Target, a response regulatory domain-containing protein from unclassified candidate division Zixibacteria: MKNILIVDDEEDIRSLYQCELEGEGYKTHSVASGEEALQFIGADTSVDLVILDIKMGLLDGLQVLERLRGMKSDLPVILNSAYSTYKNNFTSWLADAYLVKSPNLDELKTQVKELLAP

Starting minibinder: SYLAEAMAILEDPEGYELARRAYELMKAGASVEEIAAAIKKRFPDVHEFAIGMILFYMDVKFEEQEKKANQ

The two are predicted to dock like this:
Amino acid sequence: MKNILIVDDEEDIRSLYQCELEGEGYKTHSVASGEEALQFIGADTSVDLVILDIKMGLLDGLQVLERLRGMKSDLPVILNSAYSTYKNNFTSWLADAYLVKSPNLDELKTQVKELLAP
Amino acid sequence: SYLAEAMAILEDPEGYELARRAYELMKAGASVEEIAAAIKKRFPDVHEFAIGMILFYMDVKFEEQEKKANQ
Repeated sequence: MKNILIVDDEEDIRSLYQCELEGEGYKTHSVASGEEALQFIGADTSVDLVILDIKMGLLDGLQVLERLRGMKSDLPVILNSAYSTYKNNFTSWLADAYLVKSPNLDELKTQVKELLAP
Repeated sequence: SYLAEAMAILEDPEGYELARRAYELMKAGASVEEIAAAIKKRFPDVHEFAIGMILFYMDVKFEEQEKKANQ
């Protein structure tokens, strides 16, 4: 069973994503902050993919991203943002996928499936 | 540290102006190569991860200014 960590300061987003991804057969955890995300990953927990809201806190978001890259180079990270202006290739410098927050989670489910594929 | 590299560029007045121009190019739909070149003109050794951090920083800062202006 694959484990997904959801990092977003909005409770409604965390609840929606957990419901939808658990419906797809994943185990999920969610945290509200970068500090909590680092503690969770640092506790030797099994995490196979991270969905990270890049704007939940300027320095905290950047620190989480840099720490994740340094801790586990093959851990997929999806950046999840309210802003569509990140549609060019430079966001791939930061993460494995970039998604615009949407009430339709079909693209999110597709990217999760692809990044977790053997 | 890539974050430290990004912040050092942003604290340099010329670096900040290059970051602002790179951000404007990004919003205008410029290529990855054009965006990186805008910063690499002065900082040729900057890592692409740090460039991504600079652009993220600029986006957050401009969003904060827009919210303040719309109050």

All structures and changes in binding described here are predictions, not measurements.

## Mutant 1

The starting binder receives p.Ser1Arg/p.Val32Tyr/p.Glu63Tyr. It has no reliably modelled position on the target, so the original residues have no assignable partners. Relative to the start, these mutations leave the predicted association about the same. The placement remains uncertain, and the starting sequence stays as the working design.

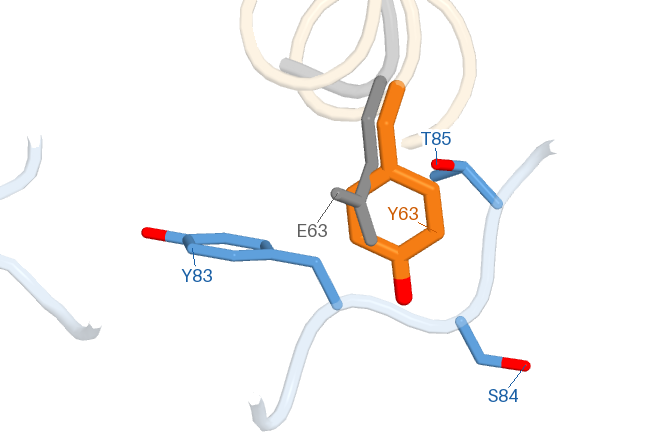
Binder p.Glu63Tyr near target Tyr83, Ser84 and Thr85, with the old binder superposed on the new pose (old side chain gray, new orange, target residues blue). Only one of the repeated predictions is pictured each time, with dashes for its possible hydrogen bonds; the text goes by what most predictions agree on, which may be fewer bonds.

## Mutant 2

The mutations p.Val32Asn/p.Phe56Leu alter helices 3 and 4, again without known contacts. The binder bearing them is predicted to stick to the target far better and becomes the working design. Asn32 hydrogen-bonds to the target backbone at Asn89 and Phe90 and rests against Trp93, while Leu56 meets target Ile54 and Leu94. A polar anchor and a compact hydrophobic contact plausibly settle the pose, though their contributions cannot be separated.

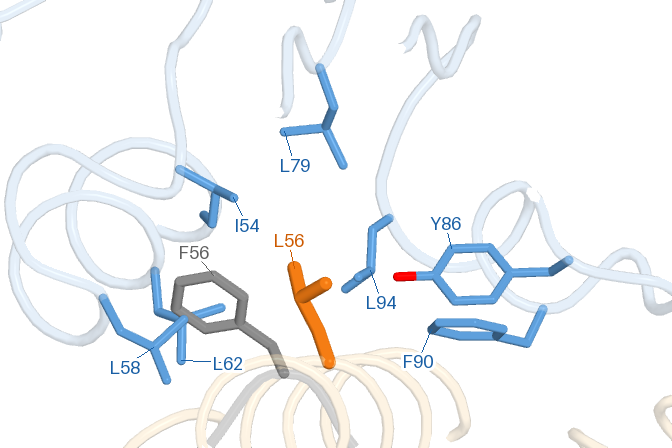
Binder p.Phe56Leu among target residues including Ile54, Phe90 and Leu94.

## Mutant 3

In helix 4, p.Phe49His/p.Ile51Trp replaces a ring lying against target Leu65, Glu66, Arg69 and Leu94, and a side chain touching Trp93. This sequence is predicted to bind far more loosely and is dropped. Both new residues contact target Trp93, His49 also hydrogen-bonding to its backbone, but all four partners of Phe49 are lost at that position. The polar imidazole may suit this patch poorly, although the bulk of Trp51 could also contribute.

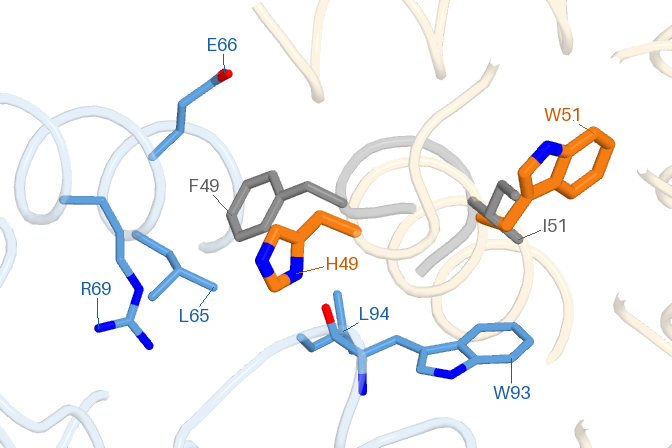
Binder p.Phe49His/p.Ile51Trp with target Leu65, Glu66, Arg69, Trp93 and Leu94.

## Mutant 4

The combination p.Glu48Leu/p.Ile51Lys/p.Val60Glu affects helix 4. Glu48 and Ile51 touch target Trp93, the former with a hydrogen bond, and Val60 touches target Leu58 and Tyr83. The combination is expected to weaken the complex and is not retained. Leu48 cannot form that hydrogen bond, Lys51 has no persistent partner, and Glu60 exchanges target Tyr83 for a salt bridge with Lys55. The ion pair apparently fails to offset the losses.

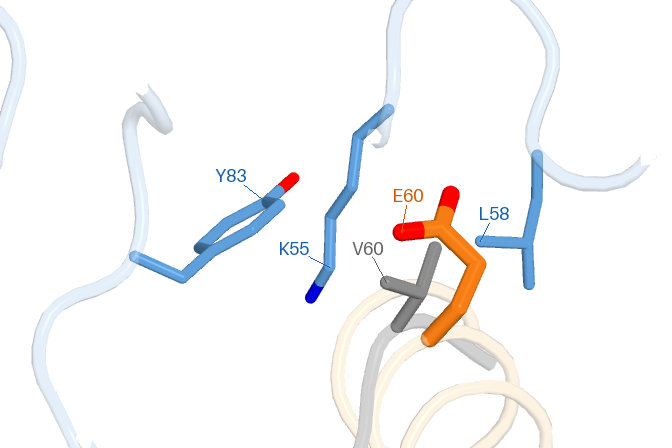
Binder p.Val60Glu with target Lys55, Leu58 and Tyr83.

## Mutant 5

In p.Met7Tyr/p.Val60Tyr, tyrosines replace a helix 1 residue touching target Leu59 and the valine beside target Leu58 and Tyr83. The variant shows essentially unchanged predicted binding, and the working design stands. Tyr7 only grazes Leu59, while Tyr60 keeps both of the valine's partners, so the rings seem to add little.

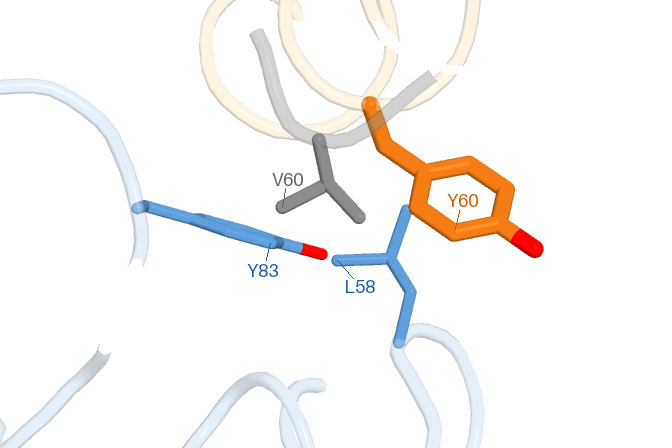
Binder p.Val60Tyr with target Leu58 and Tyr83.

## Mutant 6

The mutation p.Tyr2Leu alters a helix 1 residue whose backbone hydrogen-bonds to target Glu66. Predicted affinity goes down, and Tyr2 is kept. Leu2 preserves that bond and adds contact with target Arg69, so local contacts do not explain the decline. Binder Met26 and Ala30 both lose target Asn88, hinting at a shifted pose.

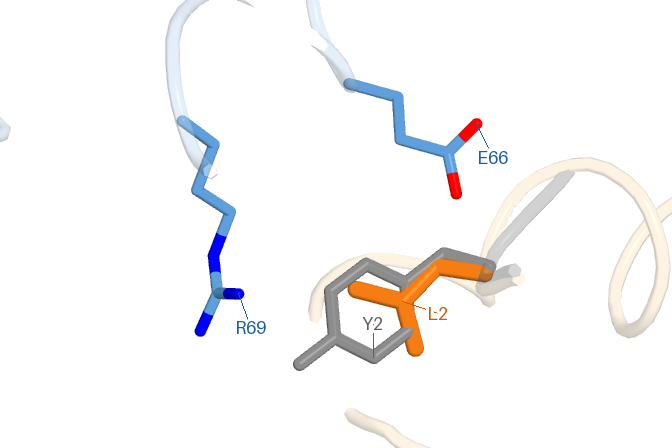
Binder p.Tyr2Leu with target Glu66 and Arg69.

## Mutant 7

With p.Leu56Gln, an amide replaces the leucine against target Ile54 and Leu94. Relative to the working design, it weakens the predicted association and is rejected. Gln56 retains both partners, reaches target Leu62 and Phe90, and hydrogen-bonds to Tyr98. Burying a polar group among these hydrophobic residues probably costs more than the bond repays. Binder Asp59 also loses its hold on target Tyr86.

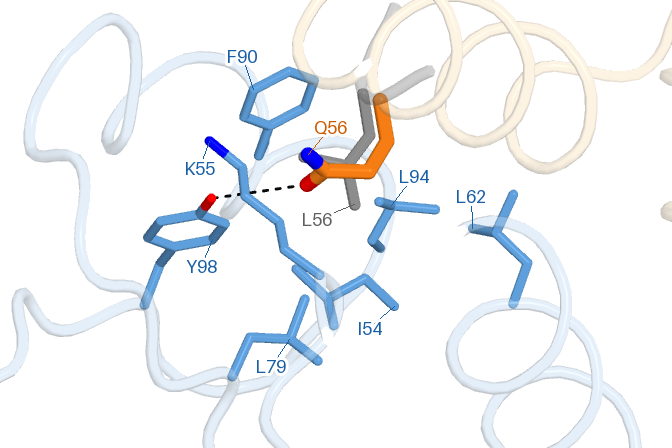
Binder p.Leu56Gln among target residues including Ile54, Leu62, Phe90, Leu94 and Tyr98.

## Mutant 8

Here p.Val60Tyr alone enlarges the side chain facing target Leu58 and Tyr83. This binder is predicted to stick about as well as the working design, which keeps Val60. Tyr60 holds both contacts and extends to target Lys55, suggesting room for a ring but little reward for one.

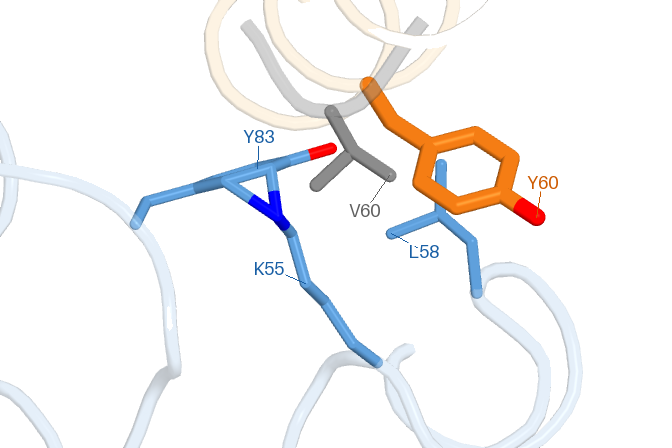
Binder p.Val60Tyr with target Lys55, Leu58 and Tyr83.

## Mutant 9

The mutations p.Gly52Ala/p.Leu55Phe/p.Glu64Ala lie in helix 4. Gly52 skims target Phe90, Trp93 and Leu94, Leu55 rests on Phe90, and Glu64 brushes Tyr83. The resulting sequence is predicted to bind more loosely and is set aside. Ala52 now presses on target Phe90 and Leu94, Phe55 stays on Phe90, and Ala64 remains marginal. Added bulk may displace the target's 88–90 stretch, since binder Ala30 and Asn32 each lose a hydrogen bond there.

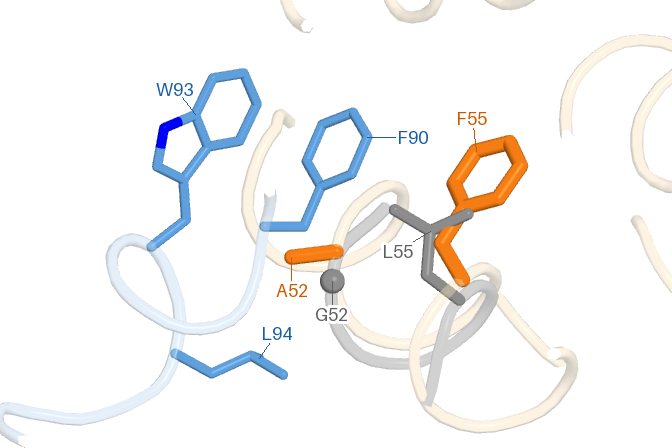
Binder p.Gly52Ala/p.Leu55Phe with target Phe90, Trp93 and Leu94.

## Mutant 10

The mutation p.Phe49Tyr adds a hydroxyl to the ring contacting target Leu65, Glu66, Arg69 and Leu94. It is expected to weaken the complex, so Phe49 stays. Tyr49 gives up Leu65 and Glu66 and gains target Trp93. As with histidine, a more polar ring seems to settle less well into this site.

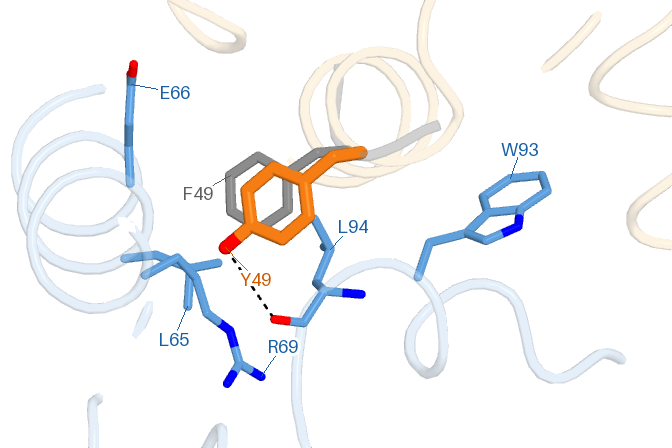
Binder p.Phe49Tyr with target Leu65, Glu66, Arg69, Trp93 and Leu94.

## Mutant 11

In p.Glu48Asn, a shorter, neutral residue replaces the glutamate that touches and hydrogen-bonds to target Trp93. The variant shows improved predicted binding and becomes the working design. Asn48 keeps the contact without the bond, and binder Ile35 gains target Asn88. The bond is evidently dispensable, and removing a charge beside the indole may lower the cost of shedding water.

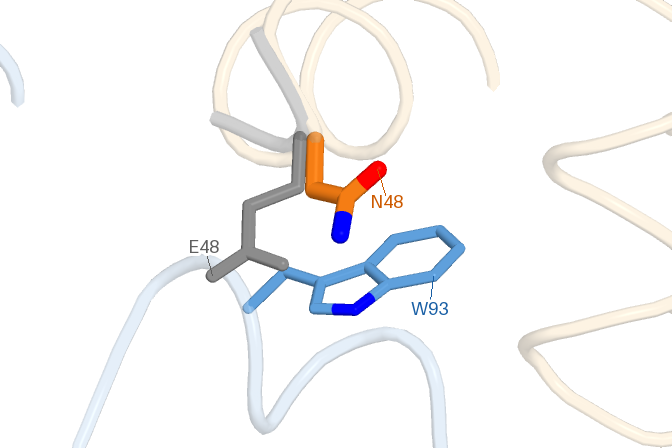
Binder p.Glu48Asn with target Trp93.

## Mutant 12

The mutation p.Met58Ile changes a helix 4 residue with no lasting target contact. Predicted affinity goes down, and Met58 is retained. Ile58 has no stable partner either, yet binder Met26, Ala30 and Asn32 all lose interactions with target Asn88. The β-branched side chain may act indirectly, by disturbing how the binder's helices fit together.

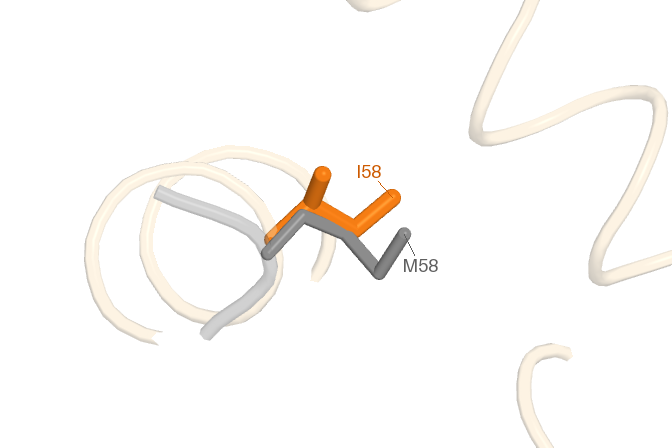
Binder p.Met58Ile, with no target residue close enough to draw.

## Mutant 13

The set p.Met26Val/p.Lys27Arg/p.Asp59Leu spans helices 2 and 4. Met26 touches target Tyr86, Asn88 and Phe90, Lys27 grazes Lys87, and Asp59 hydrogen-bonds to Tyr86. Relative to the working design, the set strengthens the predicted association and is carried forward. Val26 keeps the methionine's partners, Arg27 lies against target Tyr86, and Leu59 contacts Tyr83 and Phe90. Binder Tyr23 and Glu63 now hydrogen-bond to Tyr86. Leucine plausibly suits these aromatic neighbors better than a carboxylate, but no mutation is tested alone.

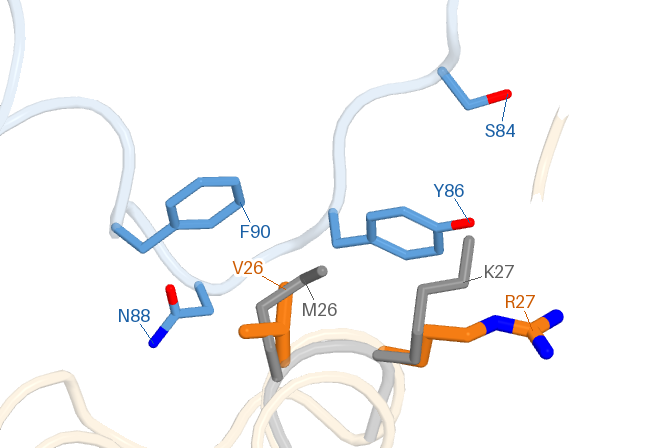
Binder p.Met26Val/p.Lys27Arg with target Ser84, Tyr86, Asn88 and Phe90.

## Mutant 14

Next comes p.Ile35Val/p.Lys61Glu/p.Glu63Phe. Ile35, in helix 3, touches target Asn88 and Trp93. In helix 4, Lys61 has no consistent partner, while Glu63 touches target Tyr83 and hydrogen-bonds to Tyr86. The binder bearing these mutations is predicted to stick better and becomes the working design. Val35 only brushes target Asn88, Glu61 remains unengaged, and Phe63 lies against Tyr83, Ser84 and Tyr86. Aromatic packing is a likely contributor, although the other mutations may share in the gain.

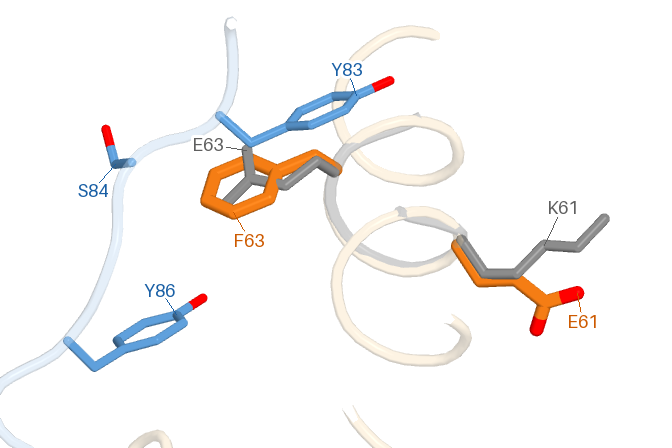
Binder p.Lys61Glu/p.Glu63Phe with target Tyr83, Ser84 and Tyr86.

## Mutant 15

On its own, p.Val60Glu places a charge where valine meets target Leu58 and Tyr83. The sequence is predicted to bind far more loosely and is discarded. Glu60 keeps both neighbors but lacks the salt bridge seen in mutant 4, probably leaving an uncompensated charge against nonpolar surface. Binder Tyr23 also loses its hydrogen bond to target Tyr86, and Phe63 its contact with Ser84.

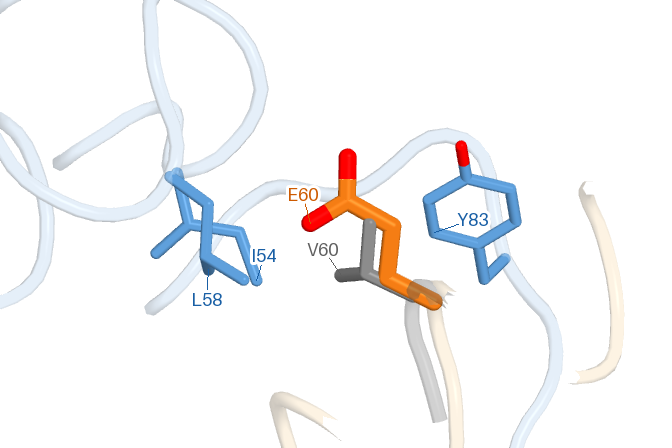
Binder p.Val60Glu with target Ile54, Leu58 and Tyr83.

## Mutant 16

In p.Ala30Asn/p.Asn32Tyr/p.Val60Leu, the first mutation alters a loop residue whose backbone bonds to target Asn88. Asn32 touches target Trp93 and hydrogen-bonds to Asn88, Ser92 and the backbone of Asn89 and Phe90, while Val60 meets Leu58 and Tyr83. The combination is expected to weaken the complex greatly and is not adopted. Asn30 keeps the backbone bond and Leu60 adds target Ile54, but Tyr32 merely rests on Asn89 and Trp93. Loss of the asparagine's hydrogen bonds is the likeliest cause, though it is not isolated.

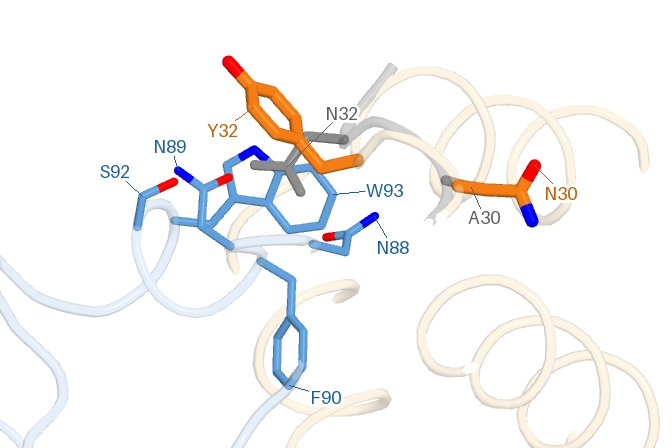
Binder p.Ala30Asn/p.Asn32Tyr with target Asn88, Asn89, Phe90, Ser92 and Trp93.

## Final design

The best design is mutant 14, which also carries the mutations of mutants 2, 11 and 13. Its interface is confidently modelled, and its predicted binding far exceeds that of the start.

Final sequence: SYLAEAMAILEDPEGYELARRAYELVRAGASNEEVAAAIKKRFPDVHNFAIGMILLYMLVEFFEQEKKANQ

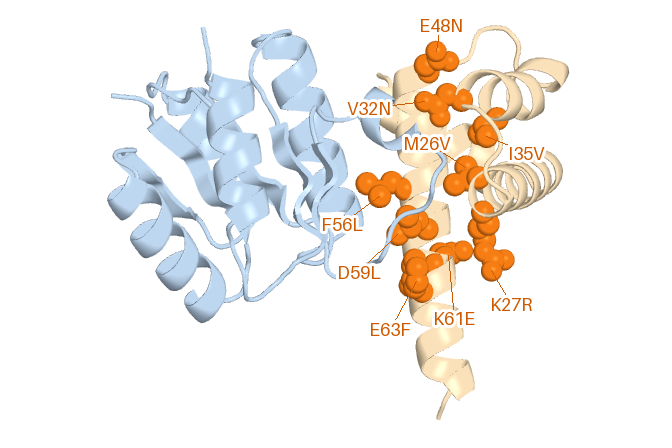
The final complex, with the target pale blue, the binder pale orange and side chains differing from the start as orange spheres.

The predictions favor a largely nonpolar face on binder helix 4. This comprises phenylalanine at 49 against target Leu65, Glu66, Arg69 and Leu94, leucine at 56 against Ile54, Leu58 and Leu94, and an uncharged residue such as valine at 60 against Leu58 and Tyr83. Binder Leu59 and Phe63, each introduced with other mutations, cover the target's aromatic patch of Tyr83, Tyr86 and Phe90, supported by helix 2. Small amides suit the region around target Trp93, with binder Asn48 beside the ring and Asn32 hydrogen-bonding to the 88–92 segment, aided by the Ala30 backbone.

The predictions disfavor more polar side chains at binder positions 49 and 56 and glutamate at 60, even where new polar bonds form. They also disfavor leucine at 2 and isoleucine at 58 and, on evidence from combined mutations only, added bulk at 32, 52 and 55.